# Designing a nanobody against a Streptomyces crystallin domain

The target is a Streptomyces killer toxin-like beta/gamma crystallin domain-containing protein, possibly just one domain of it.

Target sequence: MKLNRYLSTVGTAAVLLTGMGSAPAQAQDYGFGCINPGGAAIYTVCEMGIHLGGGESVEVDLHESGGYPVHVCVEPAGGGWDLGCAWMVPGSRAKVATNTTGYTRSVQLIVDTNALVDVRVAGVYRKVA

Starting nanobody (VHH): QVQLQESGGGSVQPGGSLTLSCAASGYTDGIVDMGWFRQAPGKENEGVAAILIEFNHPTYADSVKGRFTISRDNAKDTVYLRMNSLKPEDTAIYYCASAKQFGSGSIYYQYWGQGTQVTVSS

Predicted starting complex, target first:
Amino acid sequence: MKLNRYLSTVGTAAVLLTGMGSAPAQAQDYGFGCINPGGAAIYTVCEMGIHLGGGESVEVDLHESGGYPVHVCVEPAGGGWDLGCAWMVPGSRAKVATNTTGYTRSVQLIVDTNALVDVRVAGVYRKVA
Amino acid sequence: QVQLQESGGGSVQPGGSLTLSCAASGYTDGIVDMGWFRQAPGKENEGVAAILIEFNHPTYADSVKGRFTISRDNAKDTVYLRMNSLKPEDTAIYYCASAKQFGSGSIYYQYWGQGTQVTVSS
């Protein structure tokens, strides 16, 4: 049976249940892409609405950043102190943050650079135990 | 805690060159980024060039790319801005700045020098 990662409201629930009961497979990659504006003292939210279970971590593969090192952080939805951060270069993988609580948290993926020009940042993230 | 001292400013003709230096002193451990900013009369402060220390990675404003080069002496807390092919539009007070950490995902330049004047005119 072919799993459909992109389902309607009903299909989303079915996909989640199927994913929980499936054979152990690699964690599913979720793509992200965003532009960090140059010269601004402002980060970019590249992915919102990440539900991170207790003890789960966000792992990131950085694919593109225009040759710039990128400060990648995971923070609570709506902002606040980061759960964790990593400086990353293209081609690298990092476990950026771990939800050390016993309950699911809504978090978001943010990026920043020291660049004075706009930087396109792209990669994938996944949730790992 | 951190003191920044610029030097190397002055007057040159269009097409000329200057090299600015910025020496950091005091409690310099933990500086993550150093950069050059400029302010011309009646204009806002703008970034010119910066270097991320851990990666020795430079960045430039589009207006100076190809003409200016930022560099750092890895053994010293000193950055340089070599400015070539200078234009009248480069006339400004140039400030060195440094940062020890990113804030909430943004870099904050906490320490600033007093500035050095660069004047490009015929």
């Amino acid at each position: 049976m072919k799993l459909n990662r992109y389902l309607s409201t009903v299909g989303t629930a079915a996909v989640l249940l199927t994913g929980m009961g499936s054979a152990p497979a690699q964690a599913q990659d979720y793509g992200f892409g965003c532009i960090n504006p140059g010269g601004a003292a402002i980060y970019t939210v590249c992915e919102m609405g990440i539900h991170l279970g207790g003890g789960e971590s966000v792992e990131v593969d950085l694919h593109e950043s225009g040759g710039y090192p990128v400060h990648v952080c995971v923070e609570p939805a709506g902002g606040g102190w980061d759960l964790g951060c990593a400086w990353m270069v293209p081609g690298s993988r990092a476990k950026v943050a771990t939800n050390t609580t016993g309950y699911t948290r809504s978090v978001q993926l943010i990026v920043d650079t020291n660049a004075l020009v706009d930087v396109r940042v792209a990669g994938v993230y996944r949730k790992v135990a | 805690q951190v003191q920044l001292q610029e030097s190397g400013g002055g007057s040159v003709q269009p097409g000329g060159s200057l090299t600015l230096s910025c020496a950091a002193s005091g409690y310099t451990d933990g500086i993550v980024d150093m950069g050059w900013f400029r302010q011309a009369p009646g204009k806002e402060n703008e970034g010119v060039a910066a270097i991320l220390i851990e990666f020795n990675h430079p960045t430039y404003a589009d207006s100076v790319k190809g003409r200016f080069t930022i560099s750092r002496d890895n053994a010293k807390d000193t950055v340089y801005l070599r400015m070539n092919s200078l234009k009248p539009e480069d006339t400004a007070i140039y400030y060195c700045a440094s940062a020890k950490q990113f804030g909430s995902g943004s870099i904050y330049y906490q320490y600033w020098g007093q500035g050095t004047q660069v004047t490009v005119s015929s």

Numbering runs sequentially along each chain. All structures and binding effects here are computed; none are measured.

At the starting site, the binder's CDR2 residues Leu52, Phe55, His57 and Thr59 cover target loops around Pro69 and Asn114, along with strand residue Trp87. Binder Asp33 hydrogen-bonds to target Asn114, while CDR3 reaches target Ala41, His71, Trp87 and Asp112. Each candidate carries replacements in the incumbent, the best binder design so far.

## 1. H57F+G105S+I107F

Judged against the incumbent, H57F+G105S+I107F confers essentially no change in predicted binding. Binder Phe57 keeps histidine's packing against target Gly67, Tyr68 and Pro69, loses the hydrogen bond to Gly67, and bonds through its backbone to Asn114. In CDR3, Ser105 gains a backbone hydrogen bond to target Asp82, and Phe107 settles against target Trp87 and Asp112 to Asn114. However, binder Phe102 leaves target His71 and Trp87, so gains and losses may cancel. The starting design stays.

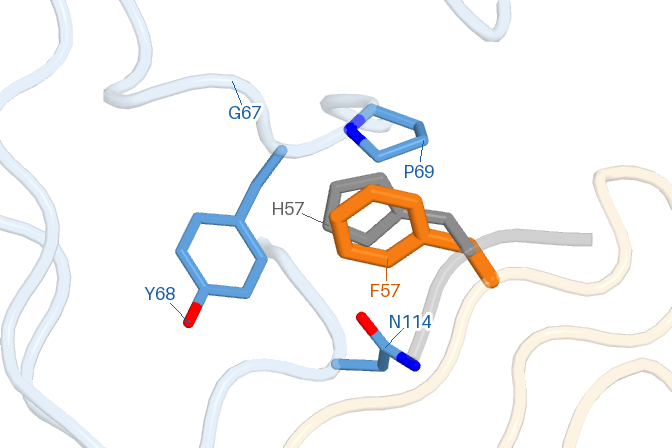
H57F beside target Gly67, Tyr68, Pro69 and Asn114, with the old side chain gray, the new one orange and target residues blue. These views use one predicted model apiece and draw its polar contacts as dashes; the description keeps to bonds found in a majority of the models.

## 2. I51Y+T59E

The I51Y+T59E variant's predicted affinity sinks far below the incumbent's, and no reliable complex emerges. In CDR2, Ile51 only grazes target Asn114, but Thr59 rests on target Tyr68, Asn114, Ala115 and Leu116 and hydrogen-bonds to the Leu116 backbone. A charged glutamate may suit that largely nonpolar patch poorly, or the bulky tyrosine may disturb CDR2. Neither is kept.

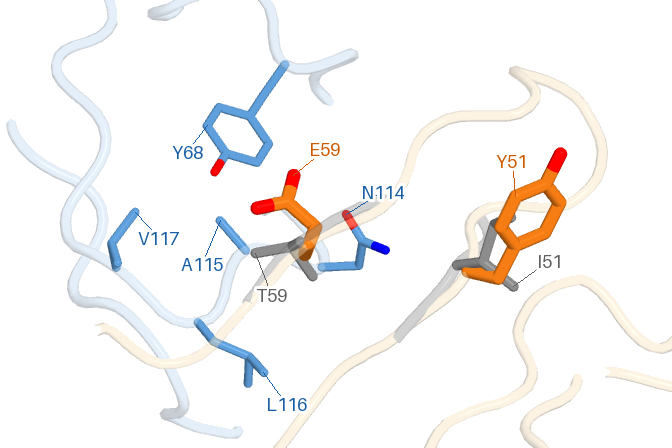
T59E and I51Y, laid onto the incumbent's pose, near target Tyr68 and Asn114 to Val117.

## 3. A50S+H57P+S106T

In models of the complex, A50S+H57P+S106T binds far less favorably than the incumbent, with no dependable pose. Binder Ala50 is marginal to the interface, whereas His57 and Ser106 hydrogen-bond to the backbones of target Gly67 and Ala41, respectively. Proline cannot donate that bond and constrains the backbone, making it a plausible but unproven cause. All three are dropped.

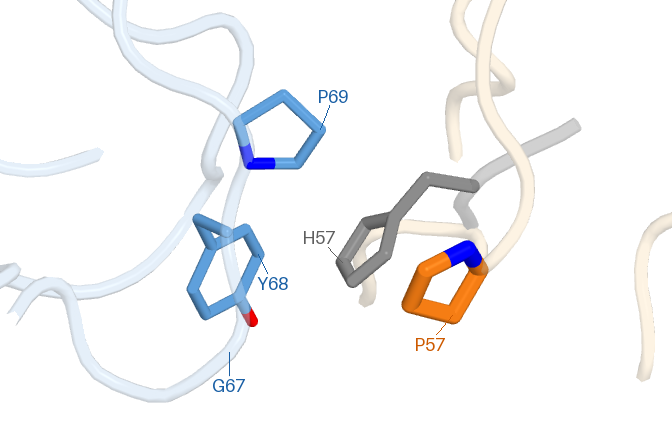
H57P, laid onto the incumbent's pose, beside target Gly67, Tyr68 and Pro69.

## 4. L52T+F55L+S104T

Introduce L52T+F55L+S104T and predicted binding declines steeply, leaving the pose uncertain. Binder Leu52 and Phe55 share target Pro69 and Trp87, with Phe55 also reaching Val89; Ser104 only brushes target Tyr43. Shrinking both CDR2 side chains probably leaves this hydrophobic patch poorly covered. The incumbent stands.

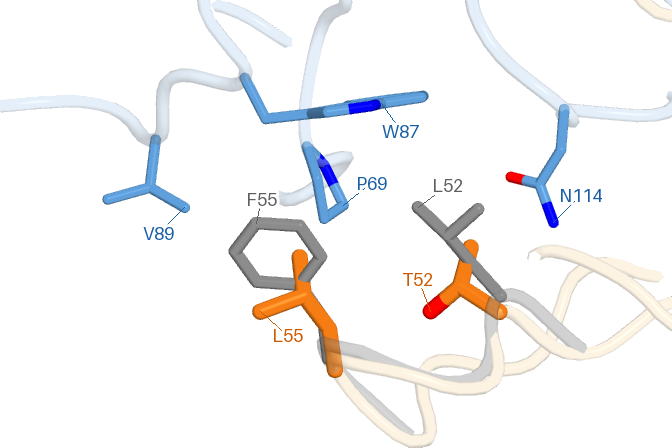
F55L and L52T, laid onto the incumbent's pose, near target Pro69, Trp87, Val89 and Asn114.

## 5. S104N

S104N leaves the modelled binder about as sticky as before. The longer asparagine approaches target Tyr43, Trp81, Asp82 and their neighbors without making firm contact. Binder Gln101 gains a hydrogen bond to target His71, while binder Phe102 loses His71 and Trp87, an apparently even exchange. The replacement is not adopted.

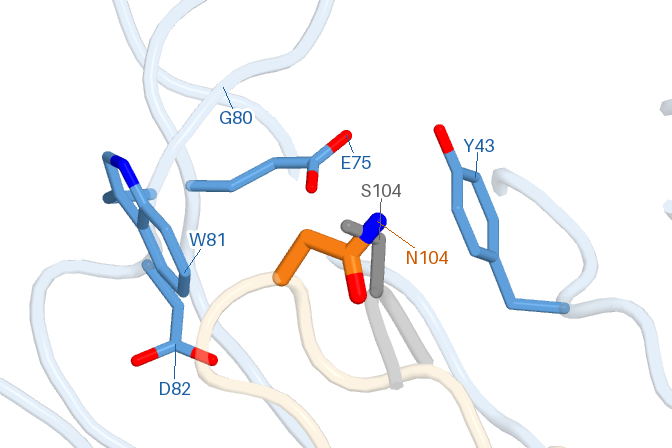
S104N near target Tyr43, Glu75, Gly80, Trp81 and Asp82.

## 6. D33W+H57F+Q110W

D33W+H57F+Q110W is predicted to be a better binder than the incumbent. In CDR1, Trp33 replaces aspartate's hydrogen bond to target Asn114 with one to that residue's backbone, and packs against Ala40 and Asn114. In CDR3, Trp110 covers target Ala40 and Ala41, where glutamine had no lasting contact. Binder Phe57 retains the packing on target Gly67 to Pro69.

The pose shifts: binder Gln101 bonds to target His71, binder Ser106 reaches target Tyr43 and Asp82, and binder Phe102 leaves His71 and Trp87. Burying the alanines under large rings plausibly helps, though no replacement is isolated. This becomes the incumbent.

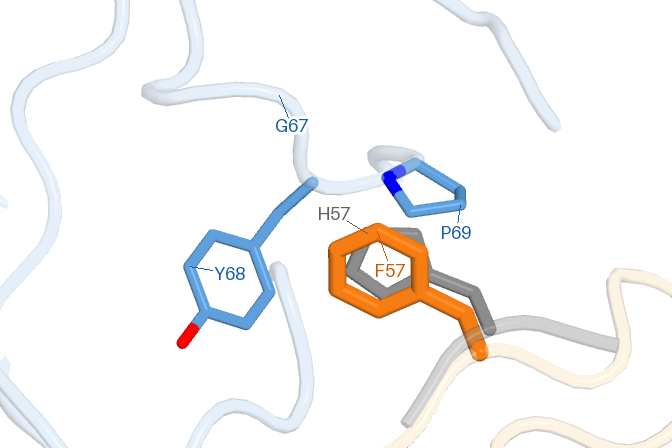
H57F beside target Gly67, Tyr68 and Pro69.

## 7. F55G

Against the new incumbent, F55G confers greatly diminished predicted binding, and no convincing pose remains. Glycine removes the ring that covers target Pro69, Trp87 and Val89, and it also makes CDR2 more flexible. This single replacement suggests that binder Phe55 is an anchor, and phenylalanine stays.

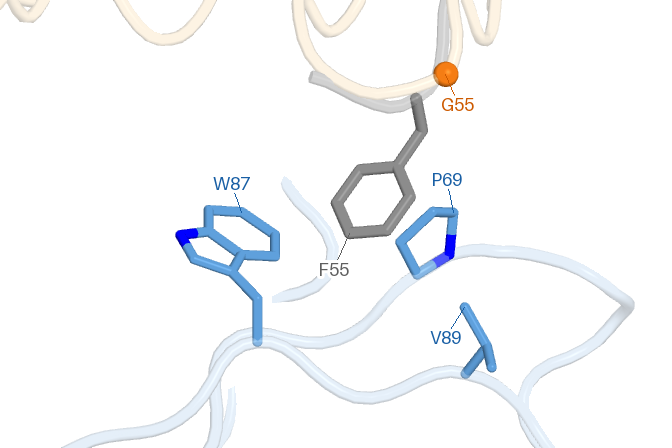
F55G, laid onto the incumbent's pose, near target Pro69, Trp87 and Val89.

## 8. G105S

The G105S variant's predicted affinity rises above the incumbent's. Like the glycine, binder Ser105 only skims target His71, Asp82 and Cys85, now with Tyr43 as well. These contacts do not explain the gain; serine may instead steady CDR3 by restricting its backbone. G105S is carried forward.

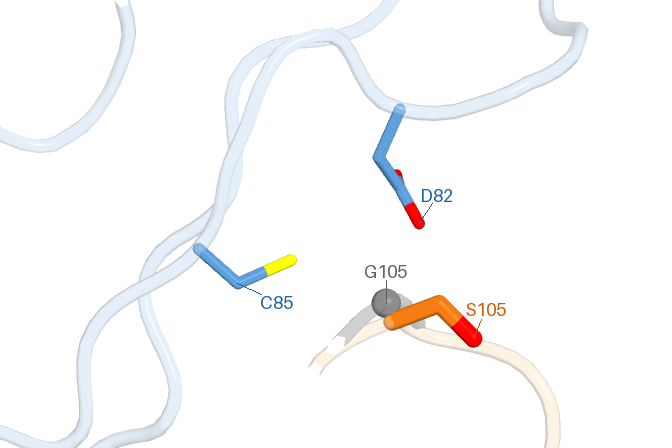
G105S near target Asp82 and Cys85.

## 9. L52V+F102Y

In the modelled complex, L52V+F102Y binds less favorably than the incumbent. The shorter binder Val52 keeps target Trp87 but no longer reaches Pro69 or Asn114. Binder Phe102 by now rests on target Trp81, whereas tyrosine finds no stable partner. New hydrogen bonds elsewhere in CDR3 apparently cannot repay the lost packing. Both are discarded.

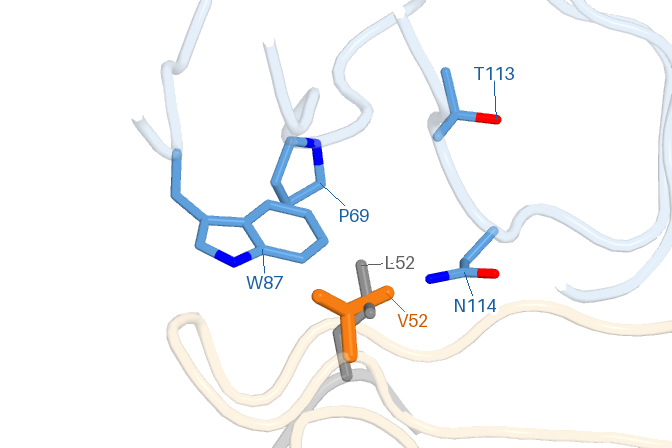
L52V near target Pro69, Trp87, Thr113 and Asn114.

## 10. F57M+Y108A

Introduce F57M+Y108A and the prediction is a decline in binding. Binder Met57 holds target Tyr68 and Pro69 but loses Gly67. In CDR3, alanine gives up Tyr108's packing on target Ala41 and Tyr43 and its hydrogen bonds to Tyr43 and Asn114. Binder Gln101 also loses its bonds to target His71 and Trp87. Either missing ring could be responsible, and the incumbent keeps both.

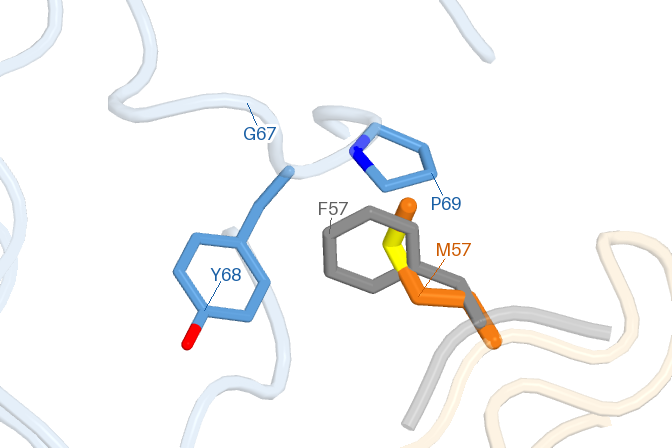
F57M beside target Gly67, Tyr68 and Pro69.

## 11. F102L

F102L renders the binder no more or less sticky in the prediction. Leucine lies against target Trp81 as phenylalanine does, suggesting that this contact needs nonpolar surface but not necessarily a ring. Binder Phe102 remains.

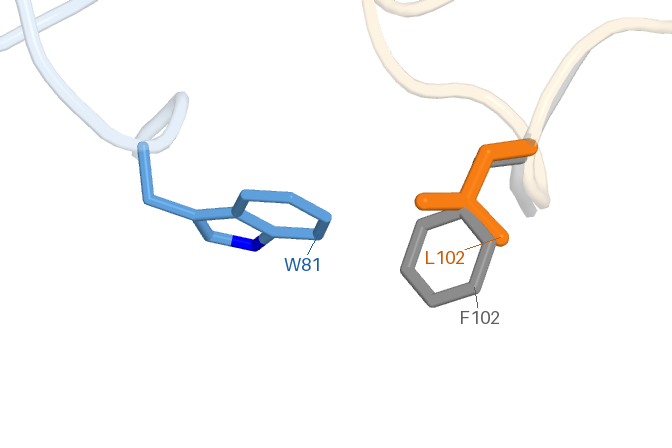
F102L beside target Trp81.

## 12. Q101F+S104T

Q101F+S104T is expected to be a worse binder than the incumbent. Binder Gln101 hydrogen-bonds to target His71 and Trp87, while phenylalanine merely leans on His71. Binder Thr104 loses serine's backbone bond to His71 and only grazes target Cys85. These strand residues seem to favor polar partners here. Neither replacement is retained.

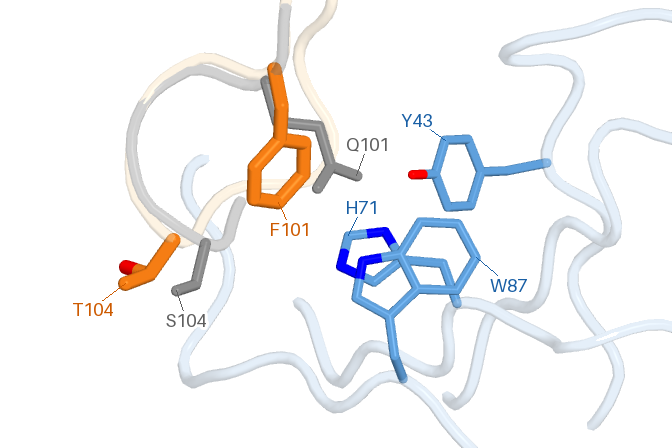
Q101F and S104T near target Tyr43, His71 and Trp87.

## 13. F55M+F102W

Compared with the incumbent, F55M+F102W confers much weaker predicted binding, without a trustworthy pose. Flexible methionine may not reproduce binder Phe55's flat contact with target Pro69, Trp87 and Val89, consistent with the other replacements there. The larger binder Trp102 could also crowd target Trp81. Both are set aside.

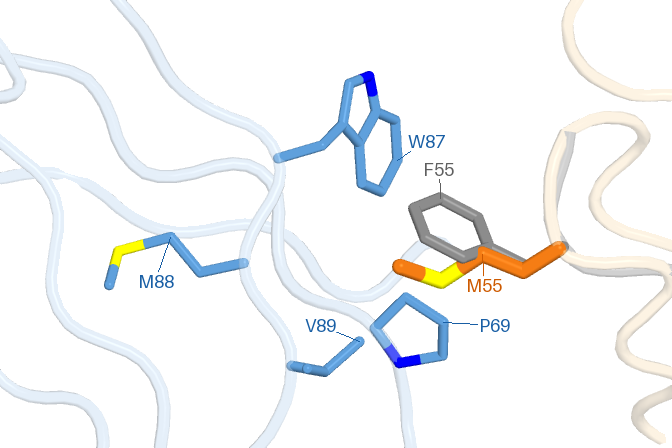
F55M, laid onto the incumbent's pose, near target Pro69, Trp87, Met88 and Val89.

## 14. S104N+I107F

The S104N+I107F variant's computed affinity climbs above the incumbent's. Binder Asn104 hydrogen-bonds to target His71 and the Cys85 backbone, where serine bonded only to His71. Binder Phe107 extends isoleucine's contact with target Trp81 to Leu3, Arg5 and Gly80, although binder Tyr108 loses its bond to target Asn114. Both replacements appeared in earlier neutral candidates, so their benefit may depend on the shifted pose or on each other. Both are carried forward.

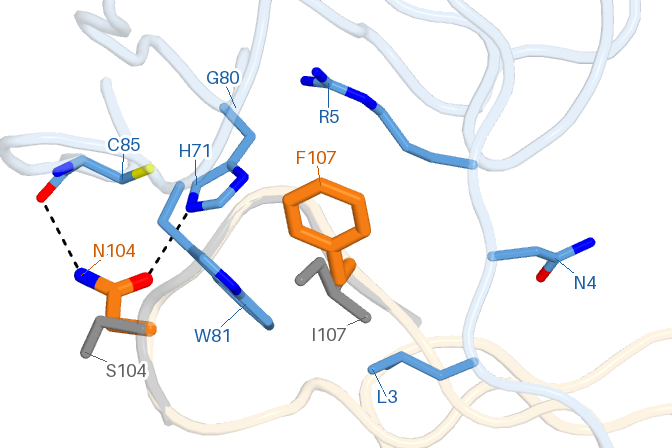
I107F and S104N among target Leu3, Asn4, Arg5, His71, Gly80, Trp81 and Cys85.

## 15. T59I+S106D

In the models, T59I+S106D binds far less favorably than the incumbent and has no credible pose. Isoleucine lacks the hydroxyl with which binder Thr59 can bond to the target Leu116 backbone. Binder Ser106 now hydrogen-bonds to target Arg5 and Asp82; aspartate might suit the arginine but repel Asp82. Either replacement could explain the loss, and neither is kept.

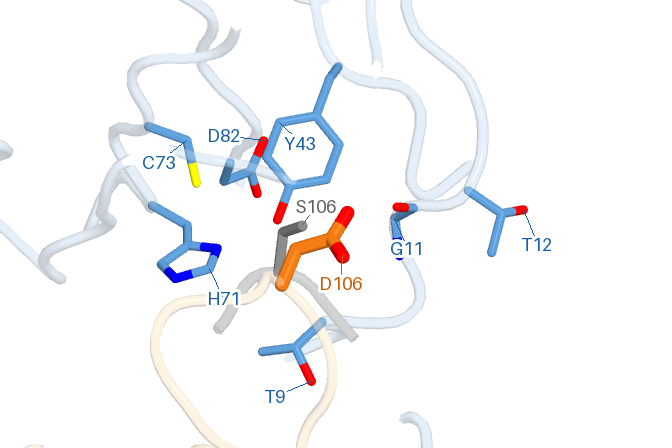
S106D, laid onto the incumbent's pose, near target Tyr43, His71, Cys73 and Asp82.

## The resulting design

Candidate 14 is the best overall, combining D33W+H57F+S104N+G105S+I107F+Q110W. It has a confidently modelled interface and is predicted to bind far better than the starting design.

Final sequence: QVQLQESGGGSVQPGGSLTLSCAASGYTDGIVWMGWFRQAPGKENEGVAAILIEFNFPTYADSVKGRFTISRDNAKDTVYLRMNSLKPEDTAIYYCASAKQFGNSSFYYWYWGQGTQVTVSS

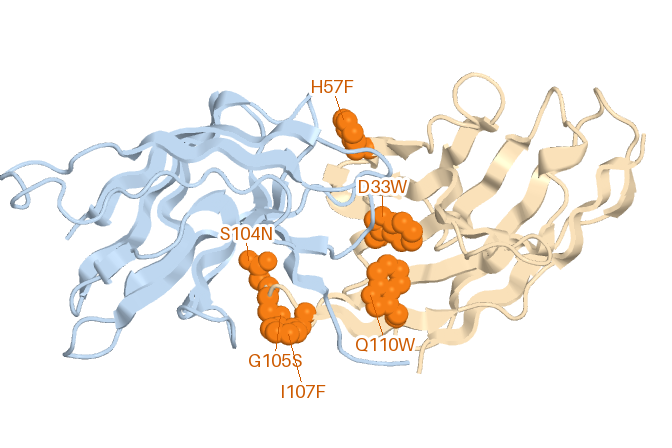
The whole final complex, with the target pale blue, the binder pale orange and side chains that differ from the start as orange spheres.

## What this target wants

The predictions favor full hydrophobic coverage by CDR2: Leu52 and especially Phe55 over target Pro69 and Trp87, and Phe57 along target Gly67 to Pro69. Binder Thr59 supplies a small polar partner for the target Leu116 backbone.

They also favor large aromatics at binder positions 33, 108 and 110 around target Ala40, Ala41 and Tyr43, and at 107 against target Trp81 and the N-terminal segment. Position 102 accepts phenylalanine or leucine. Binder Gln101, Asn104 and Ser106 provide uncharged hydrogen-bonding partners for target His71, Trp87, Cys85, Arg5 and Asp82, and serine is preferred to glycine at 105.

Above all, the models argue against removing Phe55. With less certainty, because these replacements came in combinations, they disfavor shrinking 52 or 108, proline or methionine at 57, replacing Thr59 or Gln101, and a negative charge at 106.